# An antibody Fv against the cell division protein ZapA

The starting design was an antibody Fv modelled against ZapA from Oceanospirillaceae, with its two chains lying along a target helix and the loop leading into it. All structures and binding outcomes described here were computed, and none came from an experiment.

Target sequence: MSQDARTVTVKLLDKEYTISCPDGAEAELLASADYLDAKMREIKTSGKIVGLERIAVMAALNMSHELIRSREQSRSSVEMQLRRLGHKIDQSLERMEQPDTPPENLS

Starting design: VH: QVQLQQSGAELVRPGTSVKMSCKAAGYTFTDADIGWIKQRPGHGLEWIGDINPADGITNYNEKFKVKATLTADTSSVTAYMQLSSLTSEDSAIYYCTRNFMKLLFYWGQGTLVTVSA VL: DIVMTQSPSSLAMSVGQKVTLSCKSSQSLLDSSGNNFGLAWYQQKPGQSPKMLVYFTSRRHSGVPDRFIGSGSGTDFTLTISSVQAEDLADYFCQQTLSSTLTFGAGTKLELK

This is the structural model for those sequences.
Amino acid sequence: MSQDARTVTVKLLDKEYTISCPDGAEAELLASADYLDAKMREIKTSGKIVGLERIAVMAALNMSHELIRSREQSRSSVEMQLRRLGHKIDQSLERMEQPDTPPENLS
Amino acid sequence: QVQLQQSGAELVRPGTSVKMSCKAAGYTFTDADIGWIKQRPGHGLEWIGDINPADGITNYNEKFKVKATLTADTSSVTAYMQLSSLTSEDSAIYYCTRNFMKLLFYWGQGTLVTVSA
Amino acid sequence: DIVMTQSPSSLAMSVGQKVTLSCKSSQSLLDSSGNNFGLAWYQQKPGQSPKMLVYFTSRRHSGVPDRFIGSGSGTDFTLTISSVQAEDLADYFCQQTLSSTLTFGAGTKLELK
Repeated sequence: MSQDARTVTVKLLDKEYTISCPDGAEAELLASADYLDAKMREIKTSGKIVGLERIAVMAALNMSHELIRSREQSRSSVEMQLRRLGHKIDQSLERMEQPDTPPENLS
Repeated sequence: QVQLQQSGAELVRPGTSVKMSCKAAGYTFTDADIGWIKQRPGHGLEWIGDINPADGITNYNEKFKVKATLTADTSSVTAYMQLSSLTSEDSAIYYCTRNFMKLLFYWGQGTLVTVSA
Repeated sequence: DIVMTQSPSSLAMSVGQKVTLSCKSSQSLLDSSGNNFGLAWYQQKPGQSPKMLVYFTSRRHSGVPDRFIGSGSGTDFTLTISSVQAEDLADYFCQQTLSSTLTFGAGTKLELK
């Protein structure tokens, strides 16, 4: 294998997967796999879902939900930047929106 | 091989500013956040903040929000930290790190800042 | 901020002895799903940058010797070195990874007798 095209082997529910890994990402990819494996084992242990594919889909949905909640809790910074931009736009529009008389062409 | 190469030691006077660098190599610079850590002798480690080089979005420890400014330049593959209004409390070793899920697998060698009257 | 408290502040040991380092957090480091992933341990040898030893409480980073054992849950965590070697002379720091504000313990200095 070349220095630029590395692979790592991860375990998910005791099955091995060999995946490509960018240089310098091995440790973080292994940590990501450990996190995913824990989520999949939680679902498997519940006993409600059978099959590797269904367990993986549920884990992905749960992790997507966690990500979305995390972004919502940190949105105040982004929302404040958007409010500043909106304020500048409103100021520009107010300078352009001096009384706008609609056409009175009623026939 | 991931490398974070930091700029050299700084000897500066109180009330001035200093800007240090952290040059990344061995990975795609925009793929990971760059974090900054302060270490004073006899004290532990303090997280200053991090920056996403892809979009310039920063997160700061409240303690350092006024003190530190984090930037990144993708063309030079370098992250920067500027410290303003220096006091003796700013004398420390400052590390850059790659921050992944709050895990710090890669560290620069550190930049020593000495603030001396 | 989550306060991380390490003990002892320093410890002198002979080669071959078992060492247990304590790290306590001011609040539980279990995530909202109950996972015990919120603690990492770093080693810093004299004159060097910190180096990751353990993440997710008990997972050894690649290349870390088997004698380093992370354990604990909730608010009480330990790093055990089962048989200390001369090269283990260092400062050891714990770090919580649960909060968006990263915090570290003050460290334990391991010295060789």

Binder residues are marked heavy or light and numbered sequentially along each chain, not by an antibody scheme. Heavy V2 and R98 met target G24 in the loop, while heavy F100, M101 and F105 covered target A27, E28 and Y35. Light F37, Y55, F56 and R59 lay along target A31, D34, Y35 and A38, and light S33 reached target K39 and E66. Each mutant was made from the incumbent, the best design so far, and compared with it.

## The ends of the site

The first mutant combined heavy R98N and light D31R. Heavy R98 had formed a hydrogen bond to the backbone of target G24 and a salt bridge with target E28; light D31 had grazed target K39. Under these changes, predicted affinity fell steeply, and no reliable bound arrangement emerged. Asparagine lacks the reach and charge of arginine, and the new light-chain arginine may have repelled target K39, so either change could have been responsible.

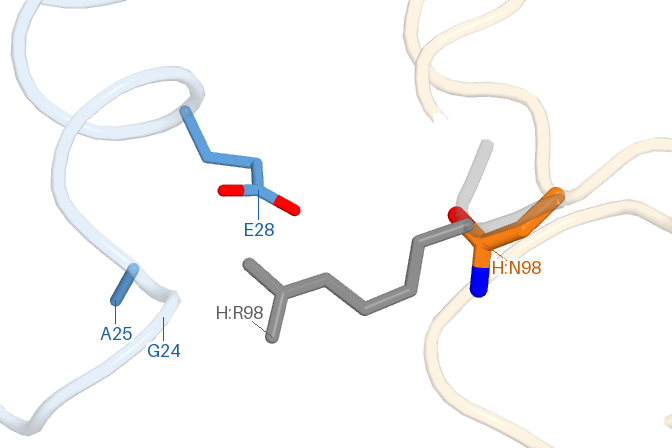
Heavy R98N is shown near target G24, A25 and E28, with the old side chain gray, the new one orange and target residues blue. The close-ups each come from a single predicted structure, whose polar contacts are dashed; some don't hold up in repeat predictions, and the text doesn't count them.

The next mutant paired heavy A32S with light F37L. The alanine had made no lasting contact, and the phenylalanine had rested on target Y35 and A38. This variant was predicted to bind the target better and became the incumbent. Light L37 kept the same partners, and heavy S32 brushed target E28. The binder also shifted, bringing heavy F100 against target A31 and light D31 into a salt bridge with target K39. The smaller leucine may have allowed this reseating, although neither change was tested alone.

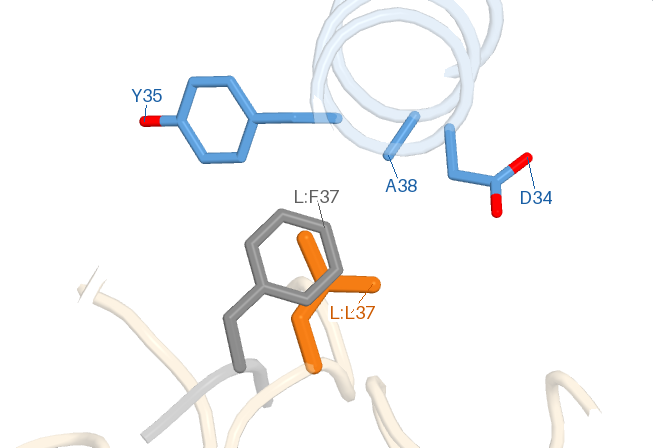
Light F37L is shown beside target D34, Y35 and A38.

## The face of the helix

Heavy S32Y, light L37H and light Y55P came together. The serine had brushed target E28, the leucine had covered target Y35 and A38, and the tyrosine had lain on target A31 while hydrogen-bonding to target D34. The computed verdict was binding greatly weakened relative to the incumbent. The mutant could not be placed with confidence. Proline cannot supply the tyrosine's ring or hydroxyl, a plausible cause, but the polar histidine or the added heavy-chain bulk may also have mattered.

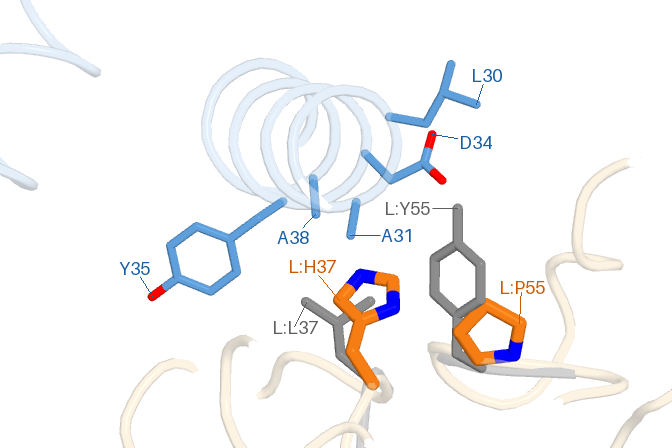
Light L37H and Y55P are laid onto the incumbent's pose near target A31, D34, Y35 and A38.

Another mutant introduced heavy F105Y, light N35Y and light L37Y. Heavy F105 had sat on target A27 and A31, light N35 had skimmed target A38, K39 and E42, and light L37 had covered target Y35 and A38. Modelled with the target, it was seemingly a far weaker binder, with no dependable pose. The tyrosines perhaps crowded the helix or buried hydroxyls against alanine side chains, which cannot form hydrogen bonds.

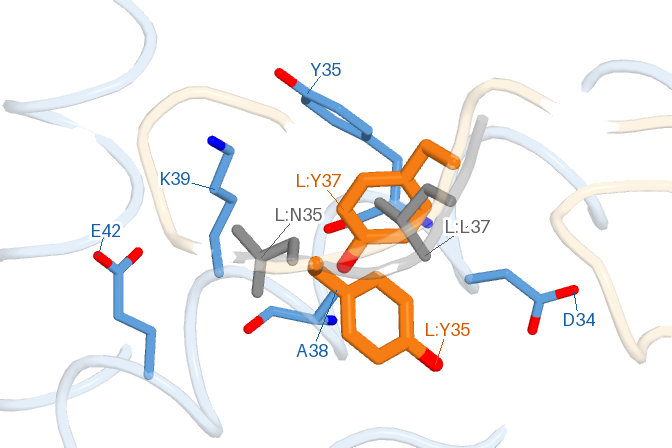
Light L37Y and N35Y are laid onto the incumbent's pose near target Y35, A38, K39 and E42.

Heavy F105Y was then combined with light F56Y and R59N. Besides the heavy ring on target A27 and A31, this altered a light ring on target A31, D34 and Y35 and an arginine salt-bridged to target D34. If these changes were introduced, the prediction ran, binding would weaken severely. No trustworthy complex was obtained. The lost charge pair and the cost of burying hydroxyls were both possible reasons.

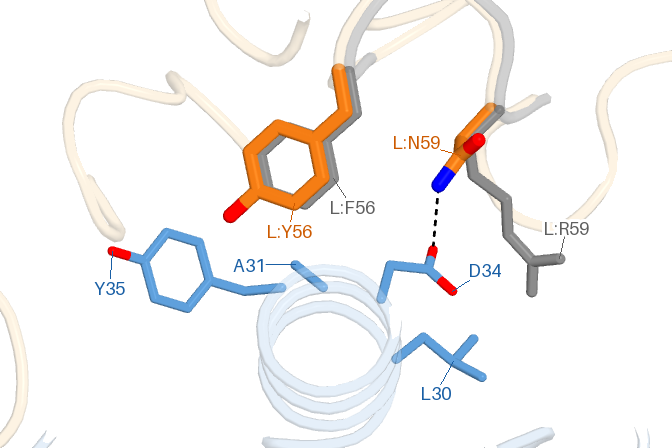
Light F56Y and R59N are shown near target L30, A31, D34 and Y35.

## The polar rim and the central loop

The following mutant carried heavy G26A, light S33R and light R59D. The glycine had lightly touched target D23 and G24, the serine had skimmed target K39 and E42, and the arginine had paired with target D34. Of the two designs, the better predicted binder was the incumbent. Heavy A26 made no steady contact, and light R33 gained a salt bridge with target E42, but light D59 sat close to target D34. Repulsion between these acids probably helped outweigh the new bridge.

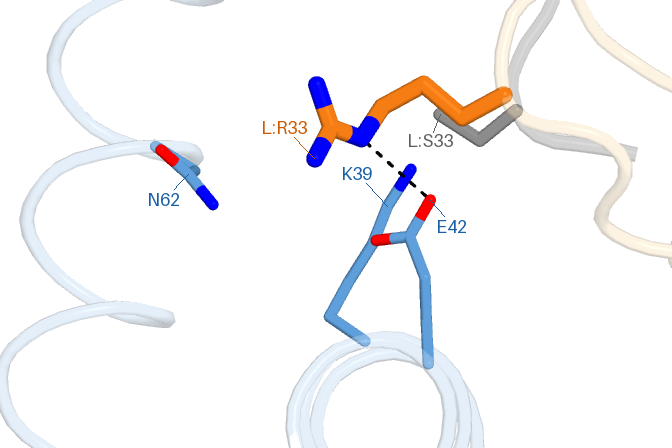
Light S33R is shown with target K39, E42 and N62.

Heavy L103Y altered a single residue that had just reached target A31. Under this change, predicted affinity moved downward. The tyrosine found no lasting partner and the binder shifted, suggesting that the larger ring fitted the original arrangement poorly.

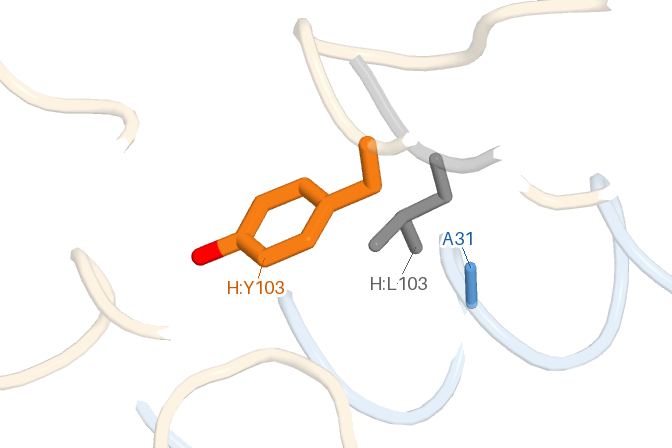
Heavy L103Y is shown near target A31.

Light N35S shortened a side chain that had only skimmed target A38, K39 and E42. The variant was predicted to bind better and became the incumbent. Light S35 hydrogen-bonded to target K39 and E42; elsewhere, light S33 bonded to target K39 and heavy Y106 settled on target A27. A serine hydroxyl can both donate and accept hydrogen bonds, which likely suited this tight spot beside a lysine and a glutamate.

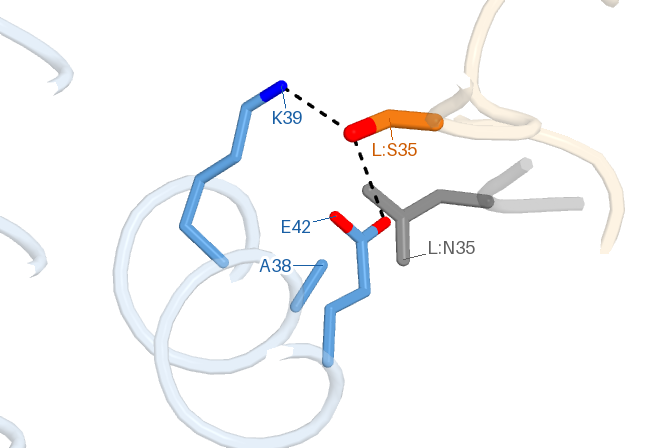
Light N35S is shown beside target A38, K39 and E42.

Heavy F100H, F105L and Y106F changed three rings in CDR-H3. The first had lain on target E28 and A31, the second on target A27 and A31, and the third on target A27. Computed binding improved relative to the incumbent, and all three changes were carried forward. Heavy H100 stayed against target E28 and hydrogen-bonded to its backbone and to target S32. Heavy L105 covered target A27 and E28, heavy F106 remained on target A27, and light S33 gained a bond to target E66. Histidine plausibly suited a partly polar patch while leucine preserved packing, but the credit belonged to the set.

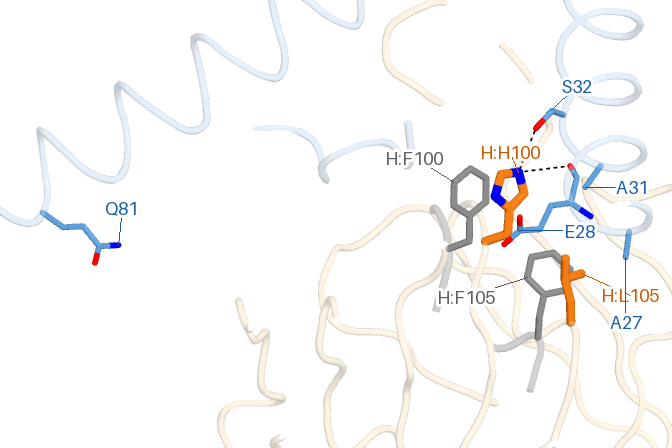
Heavy F100H and F105L are shown with target A27, E28, A31 and S32.

## CDR-H3 and CDR-L1 together

Heavy R98Y was paired with light S35Y. The arginine had held target G24 and E28, and the serine had bonded to target K39 and E42. In the modelled complex, this mutant seemed a much weaker binder. Heavy Y98 offered only a hydrogen bond to target E28, and light Y35 leaned on the serine's former partners without bonding. The binder shifted, and light S33 lost its bond to target K39. Poorer polar pairing at both ends was the likely cause.

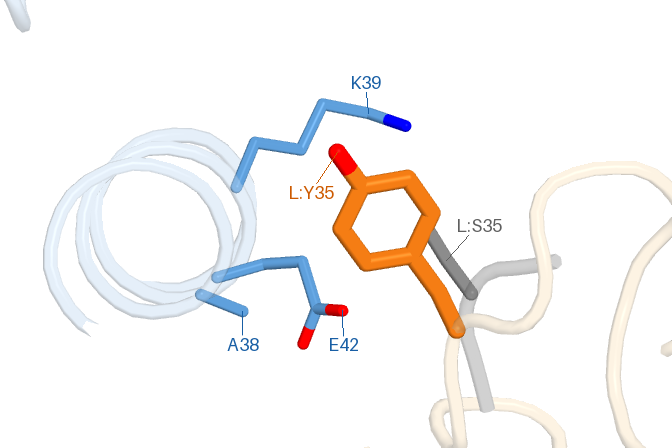
Light S35Y is shown beside target A38, K39 and E42.

Next came heavy K102P, heavy L105F and light S35T. The lysine had lacked a steady partner, the leucine had covered target A27 and E28, and the serine had bonded to target K39 and E42. If these changes were made, binding was expected to weaken greatly. Light T35 kept the hydrogen bonds and heavy F105 lay on target A27 and A31, but heavy M101 left target Y35 and light S33 lost its bond to target E66. Proline may have distorted the loop beside the methionine, though its effect was not isolated.

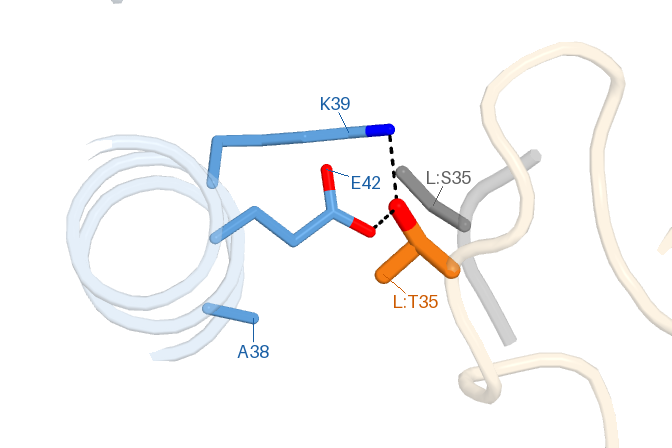
Light S35T is shown beside target A38, K39 and E42.

Heavy R98Y also appeared with light S33D and L98M. The arginine had held target G24 and E28, the serine had bonded to target K39 and E66, and the leucine had made no regular contact. Between this mutant and the incumbent, the prediction favored the incumbent by a wide margin. Heavy Y98 and H100 hydrogen-bonded to target E28, light D33 formed a salt bridge with target K39, and light M98 stayed out of contact. These gains apparently could not replace what the arginine and serine had provided.

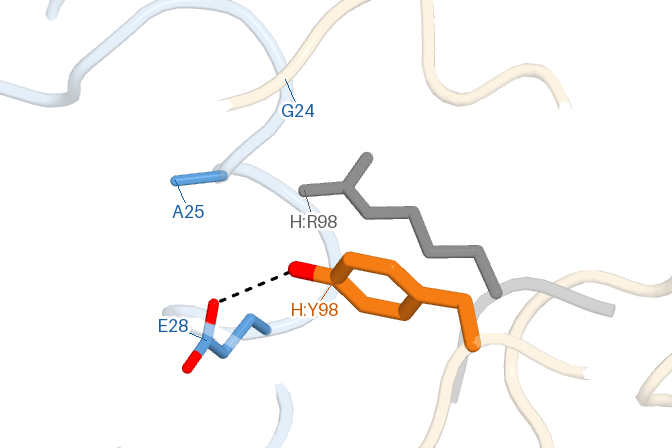
Heavy R98Y is shown near target G24, A25 and E28.

## Around target Y35

Heavy M101L and K102F replaced a methionine resting on target Y35 and a lysine with no steady contact. Under this pair of changes, computed affinity declined. Heavy L101 only grazed target A31, S32 and Y35, and heavy F102 found no partner. Branched leucine probably could not follow the longer, flexible methionine onto the target ring.

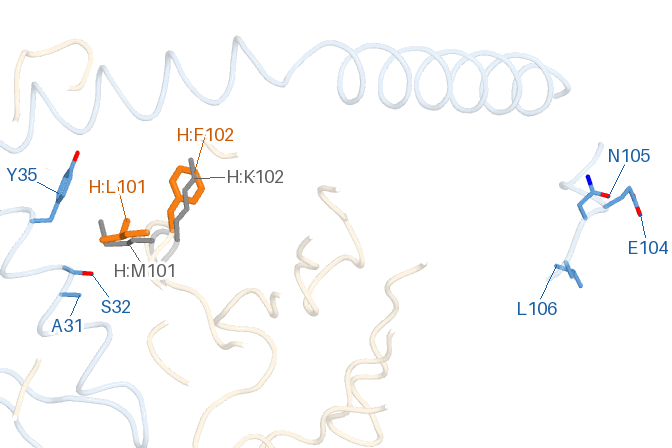
Heavy M101L and K102F are shown near target A31, S32 and Y35.

Light S32T and L37F altered a serine hydrogen-bonded to target R69 and the leucine on target Y35 and A38. The variant was predicted to bind the target worse. Light T32 lost the bond, while light F37 kept the leucine's contacts and spread onto target K39 and E42. The missing bond or crowding at the polar rim could explain why wider packing did not pay.

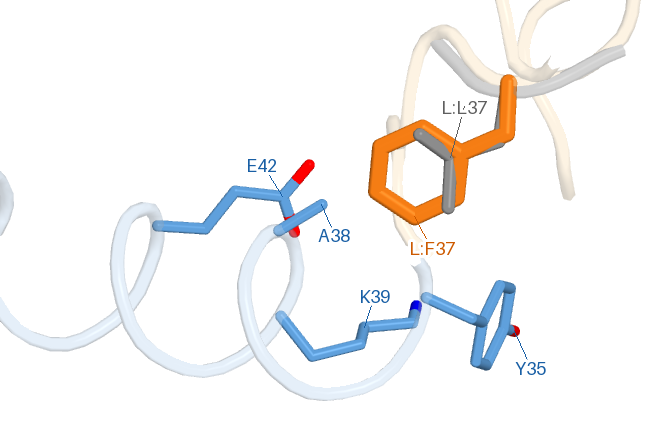
Light L37F is shown with target Y35, A38, K39 and E42.

Light F56R replaced the ring lying across target A31, D34 and Y35. The prediction was for binding far weaker than the incumbent's, and no convincing pose was found. Although arginine could in principle pair with target D34, the position seemed to depend on a flat, nonpolar surface against the helix.

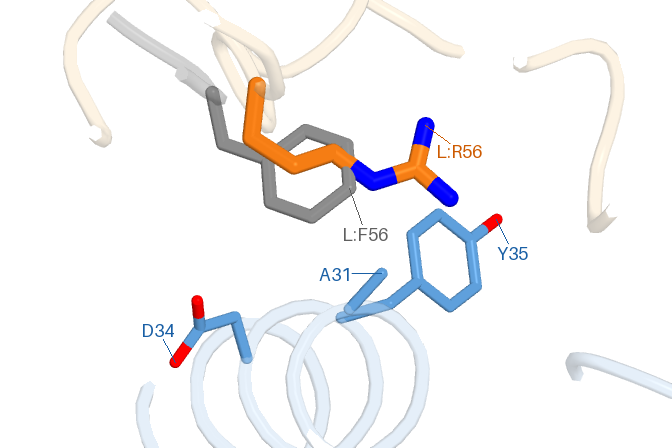
Light F56R is shown near target A31, D34 and Y35.

## The charges at either end

Heavy R98G was combined with light S35Y, changing the arginine on target G24 and E28 and the serine bonded to target K39 and E42. Modelled in complex, the mutant appeared a much weaker binder. Heavy G98 made no steady contact, while light Y35 lay on both of the serine's partners and bonded to target E42. The binder shifted, and light S33 lost its bonds to target K39 and E66. Losing the arginine and crowding the rim may both have contributed.

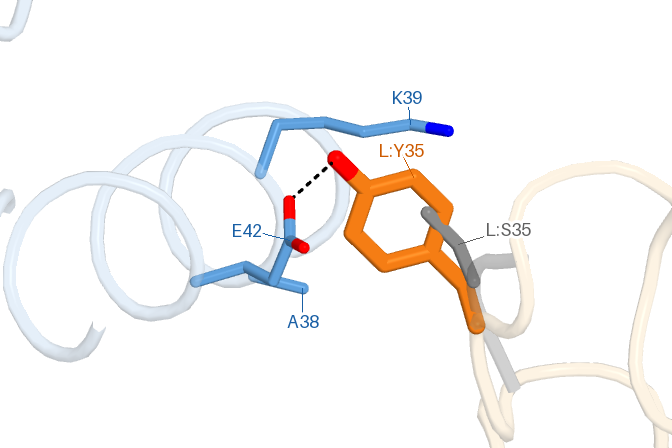
Light S35Y is shown with target A38, K39 and E42.

Heavy K102R came with light D31S. The lysine had made no lasting contact, and the aspartate had formed a salt bridge with target K39 while lying near the like charge of target E66. If both changes were introduced, binding was expected to stay about the same, and the incumbent was retained. Neither new residue held the target, and light S33 lost its bond to target E66. Relief of repulsion may have offset the lost attractions.

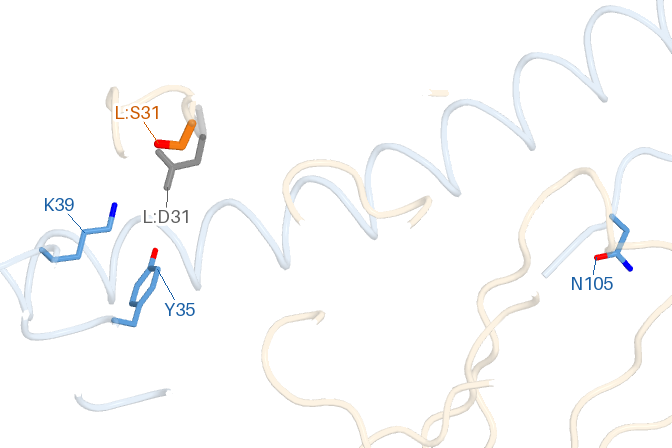
Light D31S is shown near target Y35, K39 and N105.

## The whole interface

The best design carried heavy A32S, F100H, F105L and Y106F with light N35S and F37L. It was predicted to bind far better than the starting design, and its interface was modelled with confidence.

Final design: VH: QVQLQQSGAELVRPGTSVKMSCKAAGYTFTDSDIGWIKQRPGHGLEWIGDINPADGITNYNEKFKVKATLTADTSSVTAYMQLSSLTSEDSAIYYCTRNHMKLLLFWGQGTLVTVSA VL: DIVMTQSPSSLAMSVGQKVTLSCKSSQSLLDSSGSNLGLAWYQQKPGQSPKMLVYFTSRRHSGVPDRFIGSGSGTDFTLTISSVQAEDLADYFCQQTLSSTLTFGAGTKLELK

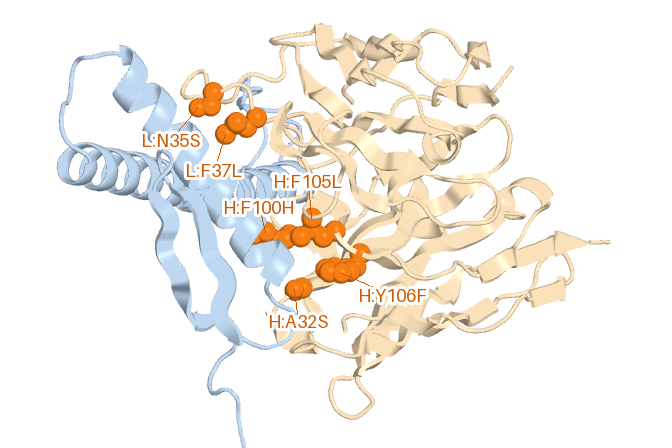
The whole final complex is shown with the target pale blue, the binder pale orange and the side chains that differ from the start as orange spheres.

The predictions favored a nonpolar center flanked by well-matched polar groups. Around target G24 and E28, they favored arginine at heavy 98, supported by hydrogen bonds from heavy S32 and H100. Every mutant lacking that arginine fared much worse, though each carried other changes. Along the helix, the preferred design had hydrophobic residues at heavy 105 and 106, flexible methionine at heavy 101, leucine at light 37, and the rings of light Y55 and F56. Light R59 supplied a positive charge for target D34 and D37. At the rim formed by target K39, E42, E66 and R69, small hydroxyl side chains were favored at light 32, 33 and 35, with the clearest evidence for light S35.

The predictions argued directly against arginine at light 56 and tyrosine at heavy 103. Less directly, they discouraged an acid at light 59, bulky rings at light 35 and 37, and proline at light 55 or heavy 102. A new salt bridge at the rim did not rescue mutants that gave up an established one on the helix.